The target was a PASTA domain-containing protein from Mycolicibacterium.

Target sequence: MLFAMPDITGMFWAEAEQVLGAAGWSGSVVKEPDVAAGEYSANQIAFQSPAPGQPVEATTKITVRFAQ

Starting nanobody, numbered sequentially along the chain: QVQLQESGGGLVQAGGSLRLSCAASGHGFSSYSMGWFRQAPGKEREFVGAIIGNGRFTSYADSVKDRFTISRDNAKNTVYLEMNNLKPEDTAVYYCAADRLPGIIMLEPEAYDYWGQGTQVTVSS

A model of the two together, with the target as the first chain:
């Protein structure tokens, strides 16, 4: 199972988790420290790794930073 | 269920351009991610690129990145592949495919539920 990493910035985690889970992702998530909101609202995803378009497998570790 | 039909293939010189279309019949087109795959003689079907249901995200194979562009028109139930700066190694049958996960781009052909019959693209040197 291999899919392109979606652009999850601007989503809340619940939405991102549902999208990733529907593709078969069951890996771990790492939360790094929050960032200034910028263009996002509080608690939206402002940063992601892997970047959009990168290949993702079921166990790929996904890193996020939320907007303050 | 959706039926898919590609068009726009043909013979083109290296460096040239072609635009492929894939018309979908049925309803719920925006509920599908749409992919383009290609298969050269003696090779496996390979991912070219895809676009999610709402059109906001695209992904491309490295070999075609910056040369190919995918777009969709959900009002016309059509997805397009605009191919520029074509090379002889782009020669293949190009297939349109639909996947029932509208928010994700699956990279493997086995994940796609519906397929067109293909259109031949031939790039001469």
């Amino acid at each position: 199972m291999l899919f392109a990493m979606p652009d999850i910035t601007g989503m809340f985690w619940a939405e991102a988790e549902q999208v990733l889970g529907a593709a078969g992702w069951s890996g771990s998530v790492v939360k790094e420290p929050d960032v200034a909101a910028g263009e996002y609202s509080a608690n939206q995803i402002a940063f992601q790794s892997p970047a959009p378009g990168q290949p993702v497998e079921a166990t790929t570790k996904i890193t996020v930073r939320f907007a303050q | 269920q959706v039926q898919l039909q590609e068009s726009g293939g043909g013979l083109v010189q290296a460096g040239g351009s072609l635009r492929l279309s894939c018309a979908a019949s049925g309803h719920g087109f925006s509920s599908y991610s749409m992919g383009w795959f290609r298969q050269a003689p003696g090779k496996e079907r390979e991912f070219v690129g895809a676009i999610i249901g709402n059109g906001r995200f695209t992904s491309y194979a490295d070999s075609v990145k910056d040369r190919f562009t995918i777009s969709r028109d959900n009002a016309k139930n059509t997805v397009y592949l605009e191919m520029n700066n074509l090379k002889p190694e782009d020669t293949a049958v190009y297939y349109c495919a639909a996947d029932r996960l509208p928010g994700i781009i699956m990279l493997e052909p086995e994940a796609y539920d519906y397929w067109g019959q293909g259109t031949q693209v031939t790039v001469s040197s």

All structures and binding effects described here were inferred by computation rather than observed.

The first variant applied S59D+G103D+I104V+L107V to the starting nanobody, the initial reference. Binder Ser59, in CDR2, grazed target Ala4 and Gly53. In CDR3, Gly103 brushed target Pro6 and Val19, Ile104 packed against target Phe3, Pro6, Val19 and Ala23, and Leu107 lay on target Leu2, Phe3, Ala4 and Pro55, sharing a backbone hydrogen bond with Leu2. Together, the changes shifted predicted binding unfavorably. No reliable pose emerged, and no single change could be blamed.

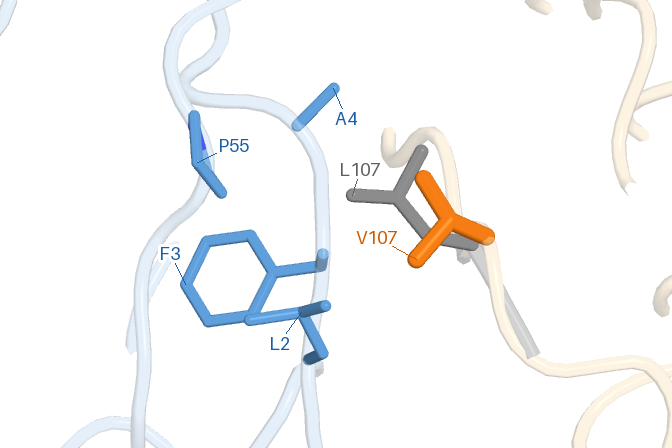
L107V overlaid on the reference pose beside target Leu2, Phe3, Ala4 and Pro55, with old side chains gray, new ones orange and target residues blue. In every panel, a dashed line is a polar contact in that particular model; the text counts only contacts that most of the models share.

G103D was then tested alone, replacing the glycine that skimmed target Pro6 and Val19. Predicted engagement of the target intensified, and the variant became the reference. Asp103 only grazed Val19, while binder Phe57 lost its packing on target Met5. These contacts did not explain the gain, although replacing a flexible glycine may have steadied the loop.

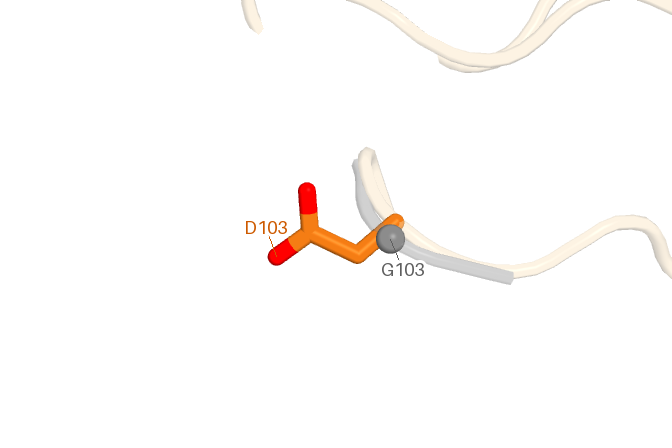
G103D, with no target residue near enough to be drawn.

L107N put a polar amide in place of the binder leucine covering target Leu2, Phe3, Ala4 and Pro55. The result was a large predicted affinity loss. The variant could not be placed with confidence, probably because asparagine suited this nonpolar surface poorly.

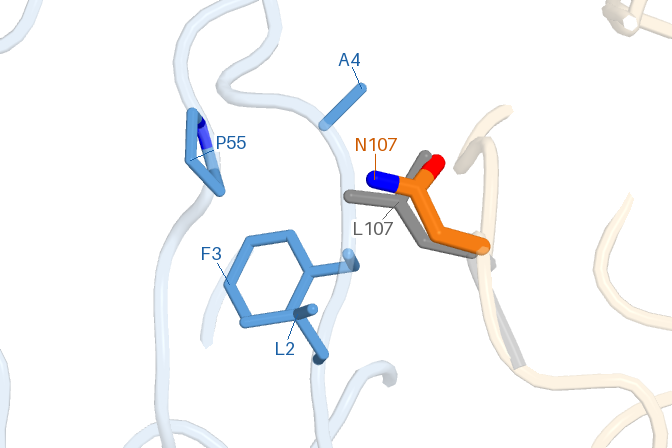
L107N overlaid on the reference pose, with target Leu2, Phe3, Ala4 and Pro55.

L101V shortened a CDR3 residue that rested on Ala22 in the target's helix. When placed in the reference, it moved modelled binding in an unfavorable direction. No dependable pose was found. Valine branches close to the backbone and may have disturbed the shape of the loop.

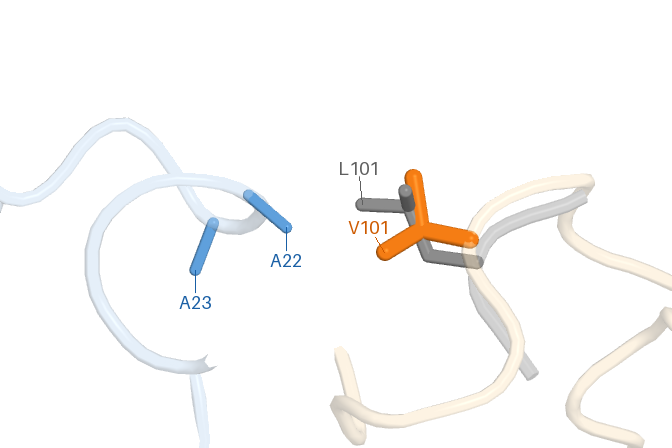
L101V beside target Ala22 and Ala23.

M106W enlarged the CDR3 side chain that lay against target Met1 and Phe3. Computed engagement strengthened, and the change was carried forward. Trp106 kept both partners and added target Leu2 and Ala23, while binder Ala111 settled on Met1. The broad indole, reaching from the target's N-terminus to its helix, apparently outweighed the loss of binder Ile104's contact with target Pro6 and of binder Glu108's hydrogen bonds to the Met1 and Leu2 backbone.

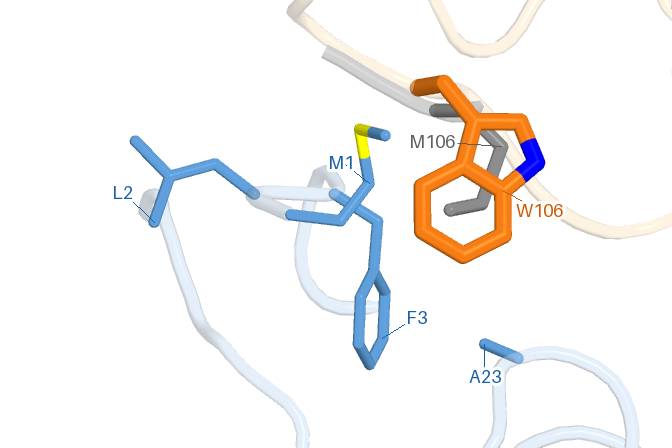
M106W with target Met1, Leu2, Phe3 and Ala23.

I104V, in this new reference, trimmed a methyl group from the binder residue contacting target Phe3, Val19 and Ala23. It brought a predicted loss of affinity. Val104 retained Phe3 and Ala23 but exchanged Val19 for Ala22, and binder Phe57 picked up target Pro6. Valine seemed too short to fill the space between strand and helix.

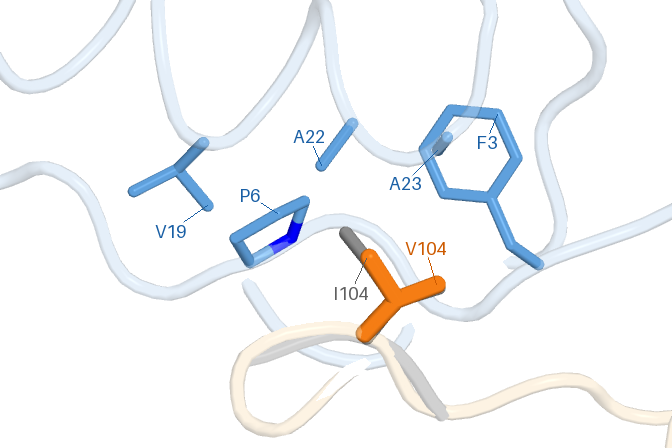
I104V among target Phe3, Pro6, Val19, Ala22 and Ala23.

I104R introduced a long, positively charged side chain where the same isoleucine met target Phe3, Val19 and Ala23. Predicted binding shifted sharply for the worse. The model offered no credible pose, consistent with the cost of burying a bulky, charged group among hydrophobic residues.

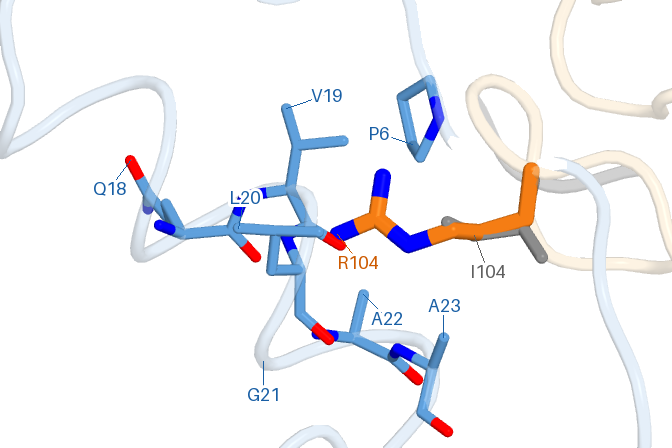
I104R overlaid on the reference pose, near target Pro6 and the stretch from Gln18 to Ala23.

L107W placed a large aromatic ring at binder position 107, where leucine now packed on target Leu2, Phe3 and Pro55. Modelled engagement waned greatly. No pose was well supported. The indole may have been too large to fit while preserving the backbone hydrogen bond to Leu2.

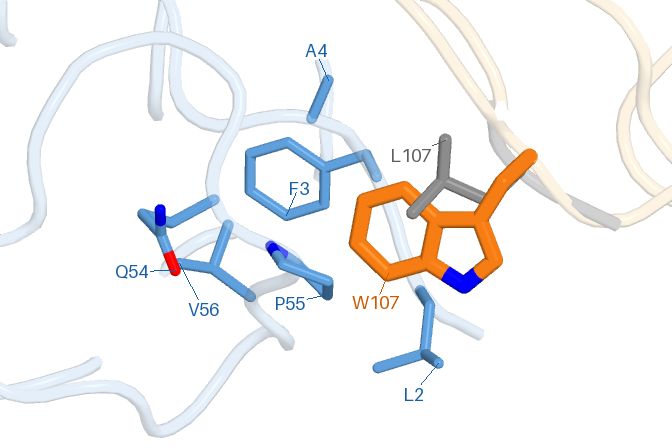
L107W overlaid on the reference pose, with target Leu2, Phe3, Ala4, Gln54, Pro55 and Val56.

I104E substituted an acid for the binder isoleucine nestled against target Phe3, Val19 and Ala23. A large drop in affinity was predicted, and the pose was again uncertain. With both charges disfavored, the likely problem was the site's nonpolar character rather than the sign of the charge.

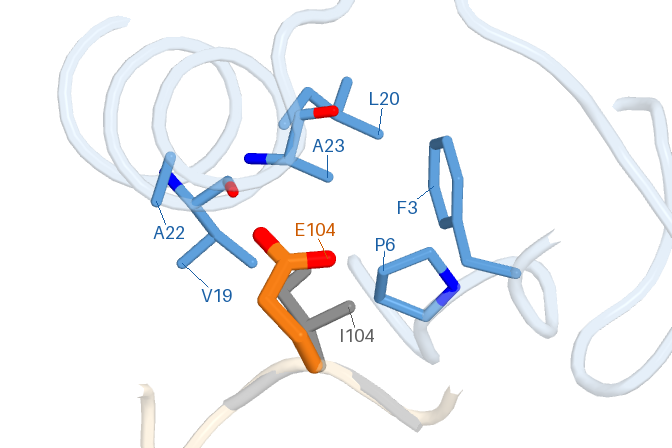
I104E overlaid on the reference pose, with target Phe3, Pro6, Val19, Leu20, Ala22 and Ala23.

I105P+L107I+E108Q+E110T altered much of the CDR3 contact segment. Binder Ile105 packed on target Ala4 and hydrogen-bonded to it backbone to backbone, as Leu107 did with target Leu2. Binder Glu108 rested on target Met1, which Glu110 only brushed. The set was predicted to shift binding very unfavorably and yielded no trustworthy pose. Proline lacks an amide hydrogen and could have broken the pairing with Ala4, but its effect was not isolated.

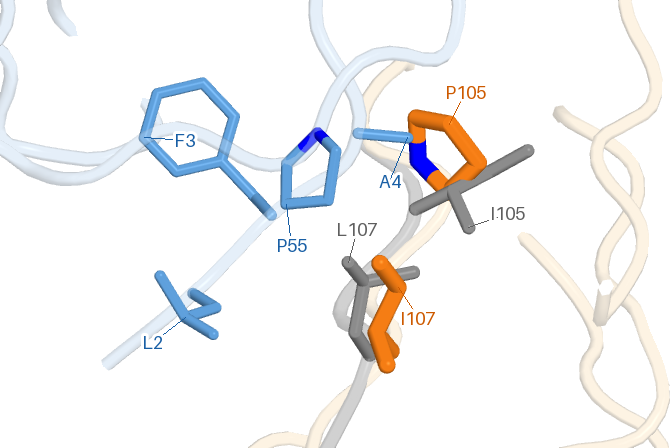
L107I and I105P overlaid on the reference pose, with target Leu2, Phe3, Ala4 and Pro55.

S59G removed the small CDR2 side chain that lightly touched target Ala4 and Gly53. Predicted engagement fell steeply, and no convincing pose remained. So faint a contact could hardly account for this; glycine may instead have loosened the nanobody's local structure.

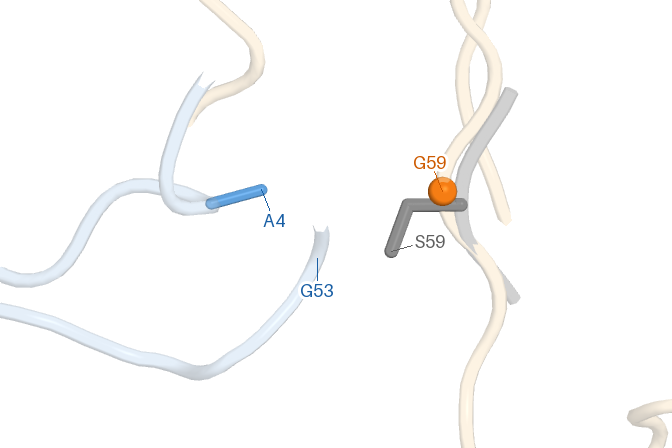
S59G beside target Ala4 and Gly53.

L101A cut back the binder leucine that, in this reference, only skimmed target Ala22. Predicted affinity stayed near parity, and the reference was kept. Ala101 made no persistent target contact, while binder Ile104 took up packing on Ala22. The leucine thus appeared dispensable, suggesting that the earlier valine result reflected branching more than lost contact, although it arose in a different reference.

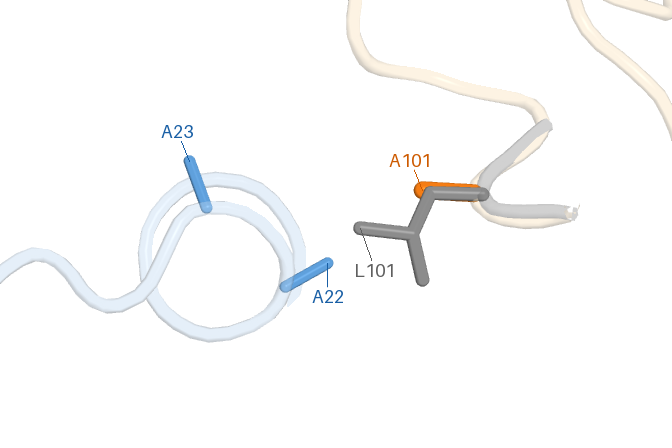
L101A beside target Ala22 and Ala23.

L107M exchanged the binder leucine on target Leu2, Phe3 and Pro55 for an unbranched hydrophobic residue. Computed binding shifted unfavorably. Met107 preserved the backbone hydrogen bond and touched Phe3, Ala4 and Pro55, but no longer packed on Leu2. New contacts of binder Phe57 with target Pro6 and binder Ile104 with target Ala22 did not compensate. The more flexible methionine probably fitted less snugly.

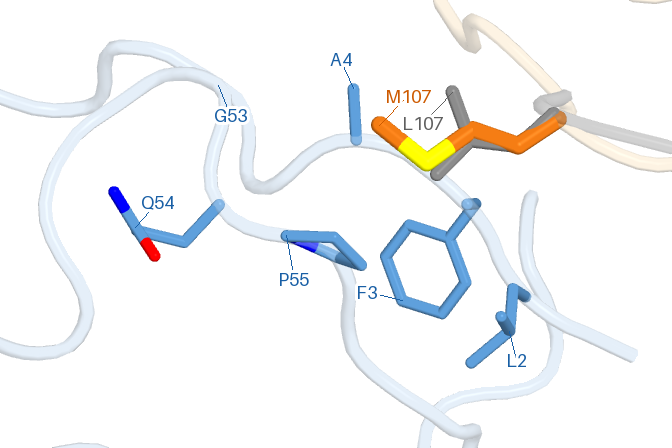
L107M with target Leu2, Phe3, Ala4, Gly53, Gln54 and Pro55.

L107I, now on its own, moved the branch point of that same side chain over target Leu2, Phe3 and Pro55. Predicted engagement weakened. Yet Ile107 kept these partners and the backbone bond, binder Glu108 regained its hydrogen bond to Leu2, and binder Phe57 and Ile104 reached target Pro6 and Ala22, respectively. The contacts left the decline unexplained, hinting at a fine preference for leucine's shape.

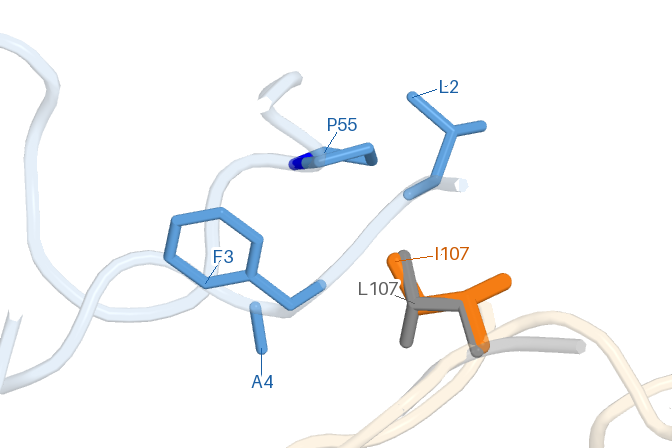
L107I with target Leu2, Phe3, Ala4 and Pro55.

I104L made the reverse isomer exchange at the binder position touching target Phe3, Val19 and Ala23. It gave a modelled affinity loss. Leu104 packed only on target Ala22 and Ala23, and binder Ala111 came away from target Met1. Like valine, leucine missed Val19, and it also surrendered Phe3, so isoleucine's geometry seemed better able to bridge strand and helix.

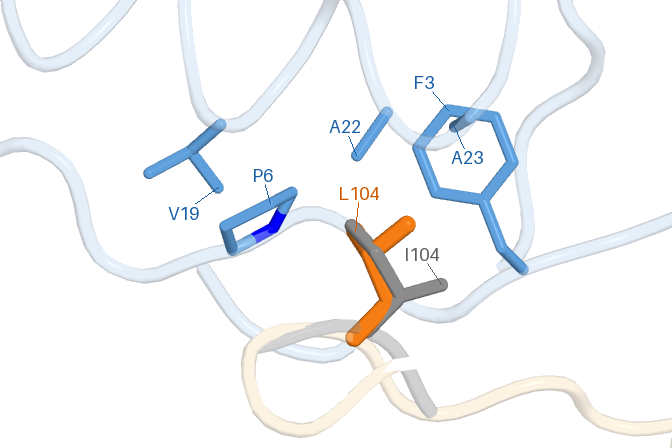
I104L among target Phe3, Pro6, Val19, Ala22 and Ala23.

W106V shrank the binder residue spanning target Met1, Leu2, Phe3 and Ala23. In the reference, it was predicted to impair binding severely. No pose could be assigned confidently. Valine presumably lacked the reach to cover this patch, in keeping with tryptophan's advantage over methionine.

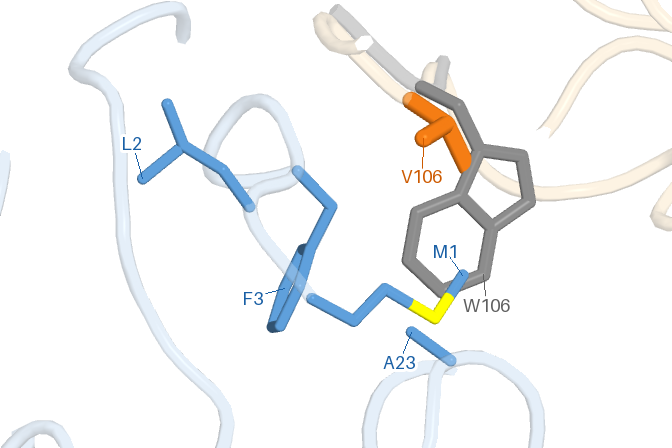
W106V with target Met1, Leu2, Phe3 and Ala23.

S31R+D99S+P109E+A111G combined a CDR1 change with three in CDR3. Of the original binder residues, only Ala111 had a lasting target contact, on Met1. Predicted engagement rose greatly, and the variant became the reference. Arg31, Ser99 and Glu109 made no stable contact, and Gly111 merely grazed Met1, but binder Glu108 gained packing on target Leu2 and a hydrogen bond to its backbone. The changes may have acted indirectly through loop conformation, and none could be credited individually.

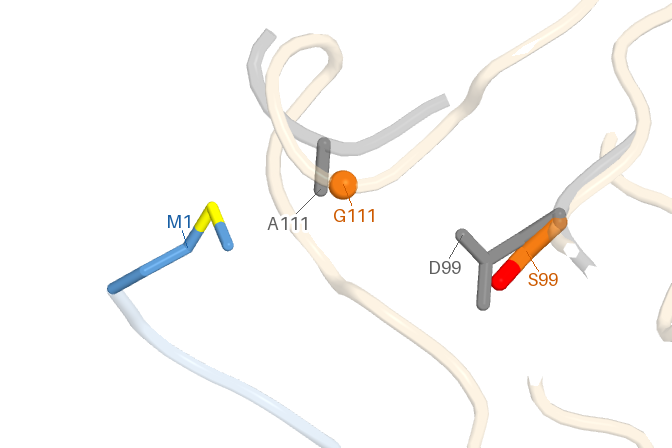
A111G and D99S, with target Met1.

This variant was the best overall, carrying S31R+D99S+G103D+M106W+P109E+A111G. Its interface was modelled with confidence, and its predicted binding far exceeded that of the starting nanobody.

Final sequence: QVQLQESGGGLVQAGGSLRLSCAASGHGFSRYSMGWFRQAPGKEREFVGAIIGNGRFTSYADSVKDRFTISRDNAKNTVYLEMNNLKPEDTAVYYCAASRLPDIIWLEEEGYDYWGQGTQVTVSS

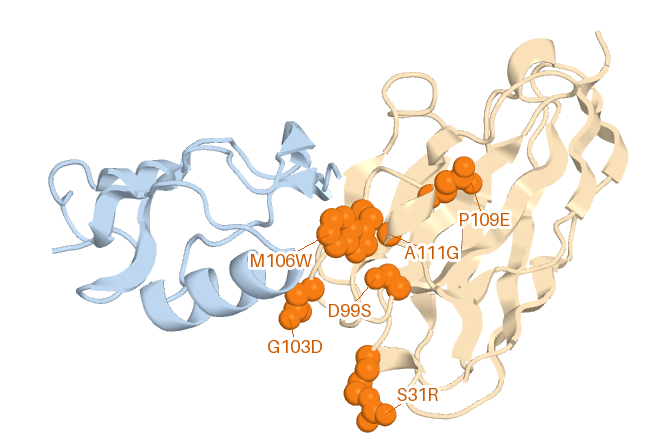
The final complex, with the target pale blue, the binder pale orange and side chains differing from the start shown as orange spheres.

Overall, the predictions favored a hydrophobic CDR3 segment paired with the target's N-terminal stretch through backbone hydrogen bonds, from binder Ile105 to target Ala4 and from binder Leu107 to target Leu2. They preferred isoleucine at 104, against target Phe3, Val19 and Ala23; a broad aromatic tryptophan at 106, over target Met1, Phe3 and Ala23; and leucine at 107, on target Leu2, Phe3, Ala4 and Pro55. At the margins, binder Glu108 engaged target Met1 and Leu2, binder Phe57 lay on target Asp7 and Pro52, and aspartate at 103, beside target Val19, was preferred to glycine. Position 101 accepted leucine or alanine.

The predictions disfavored charge at binder position 104, a polar or oversized residue at 107, valine at 101 or 106, and glycine at 59, while proline at 105 remained suspect. Even conservative hydrophobic exchanges at 104 and 107 lowered predicted affinity, so shape appeared to matter there alongside hydrophobicity. With that core intact, changes to residues making little or no contact offered room for further predicted gains.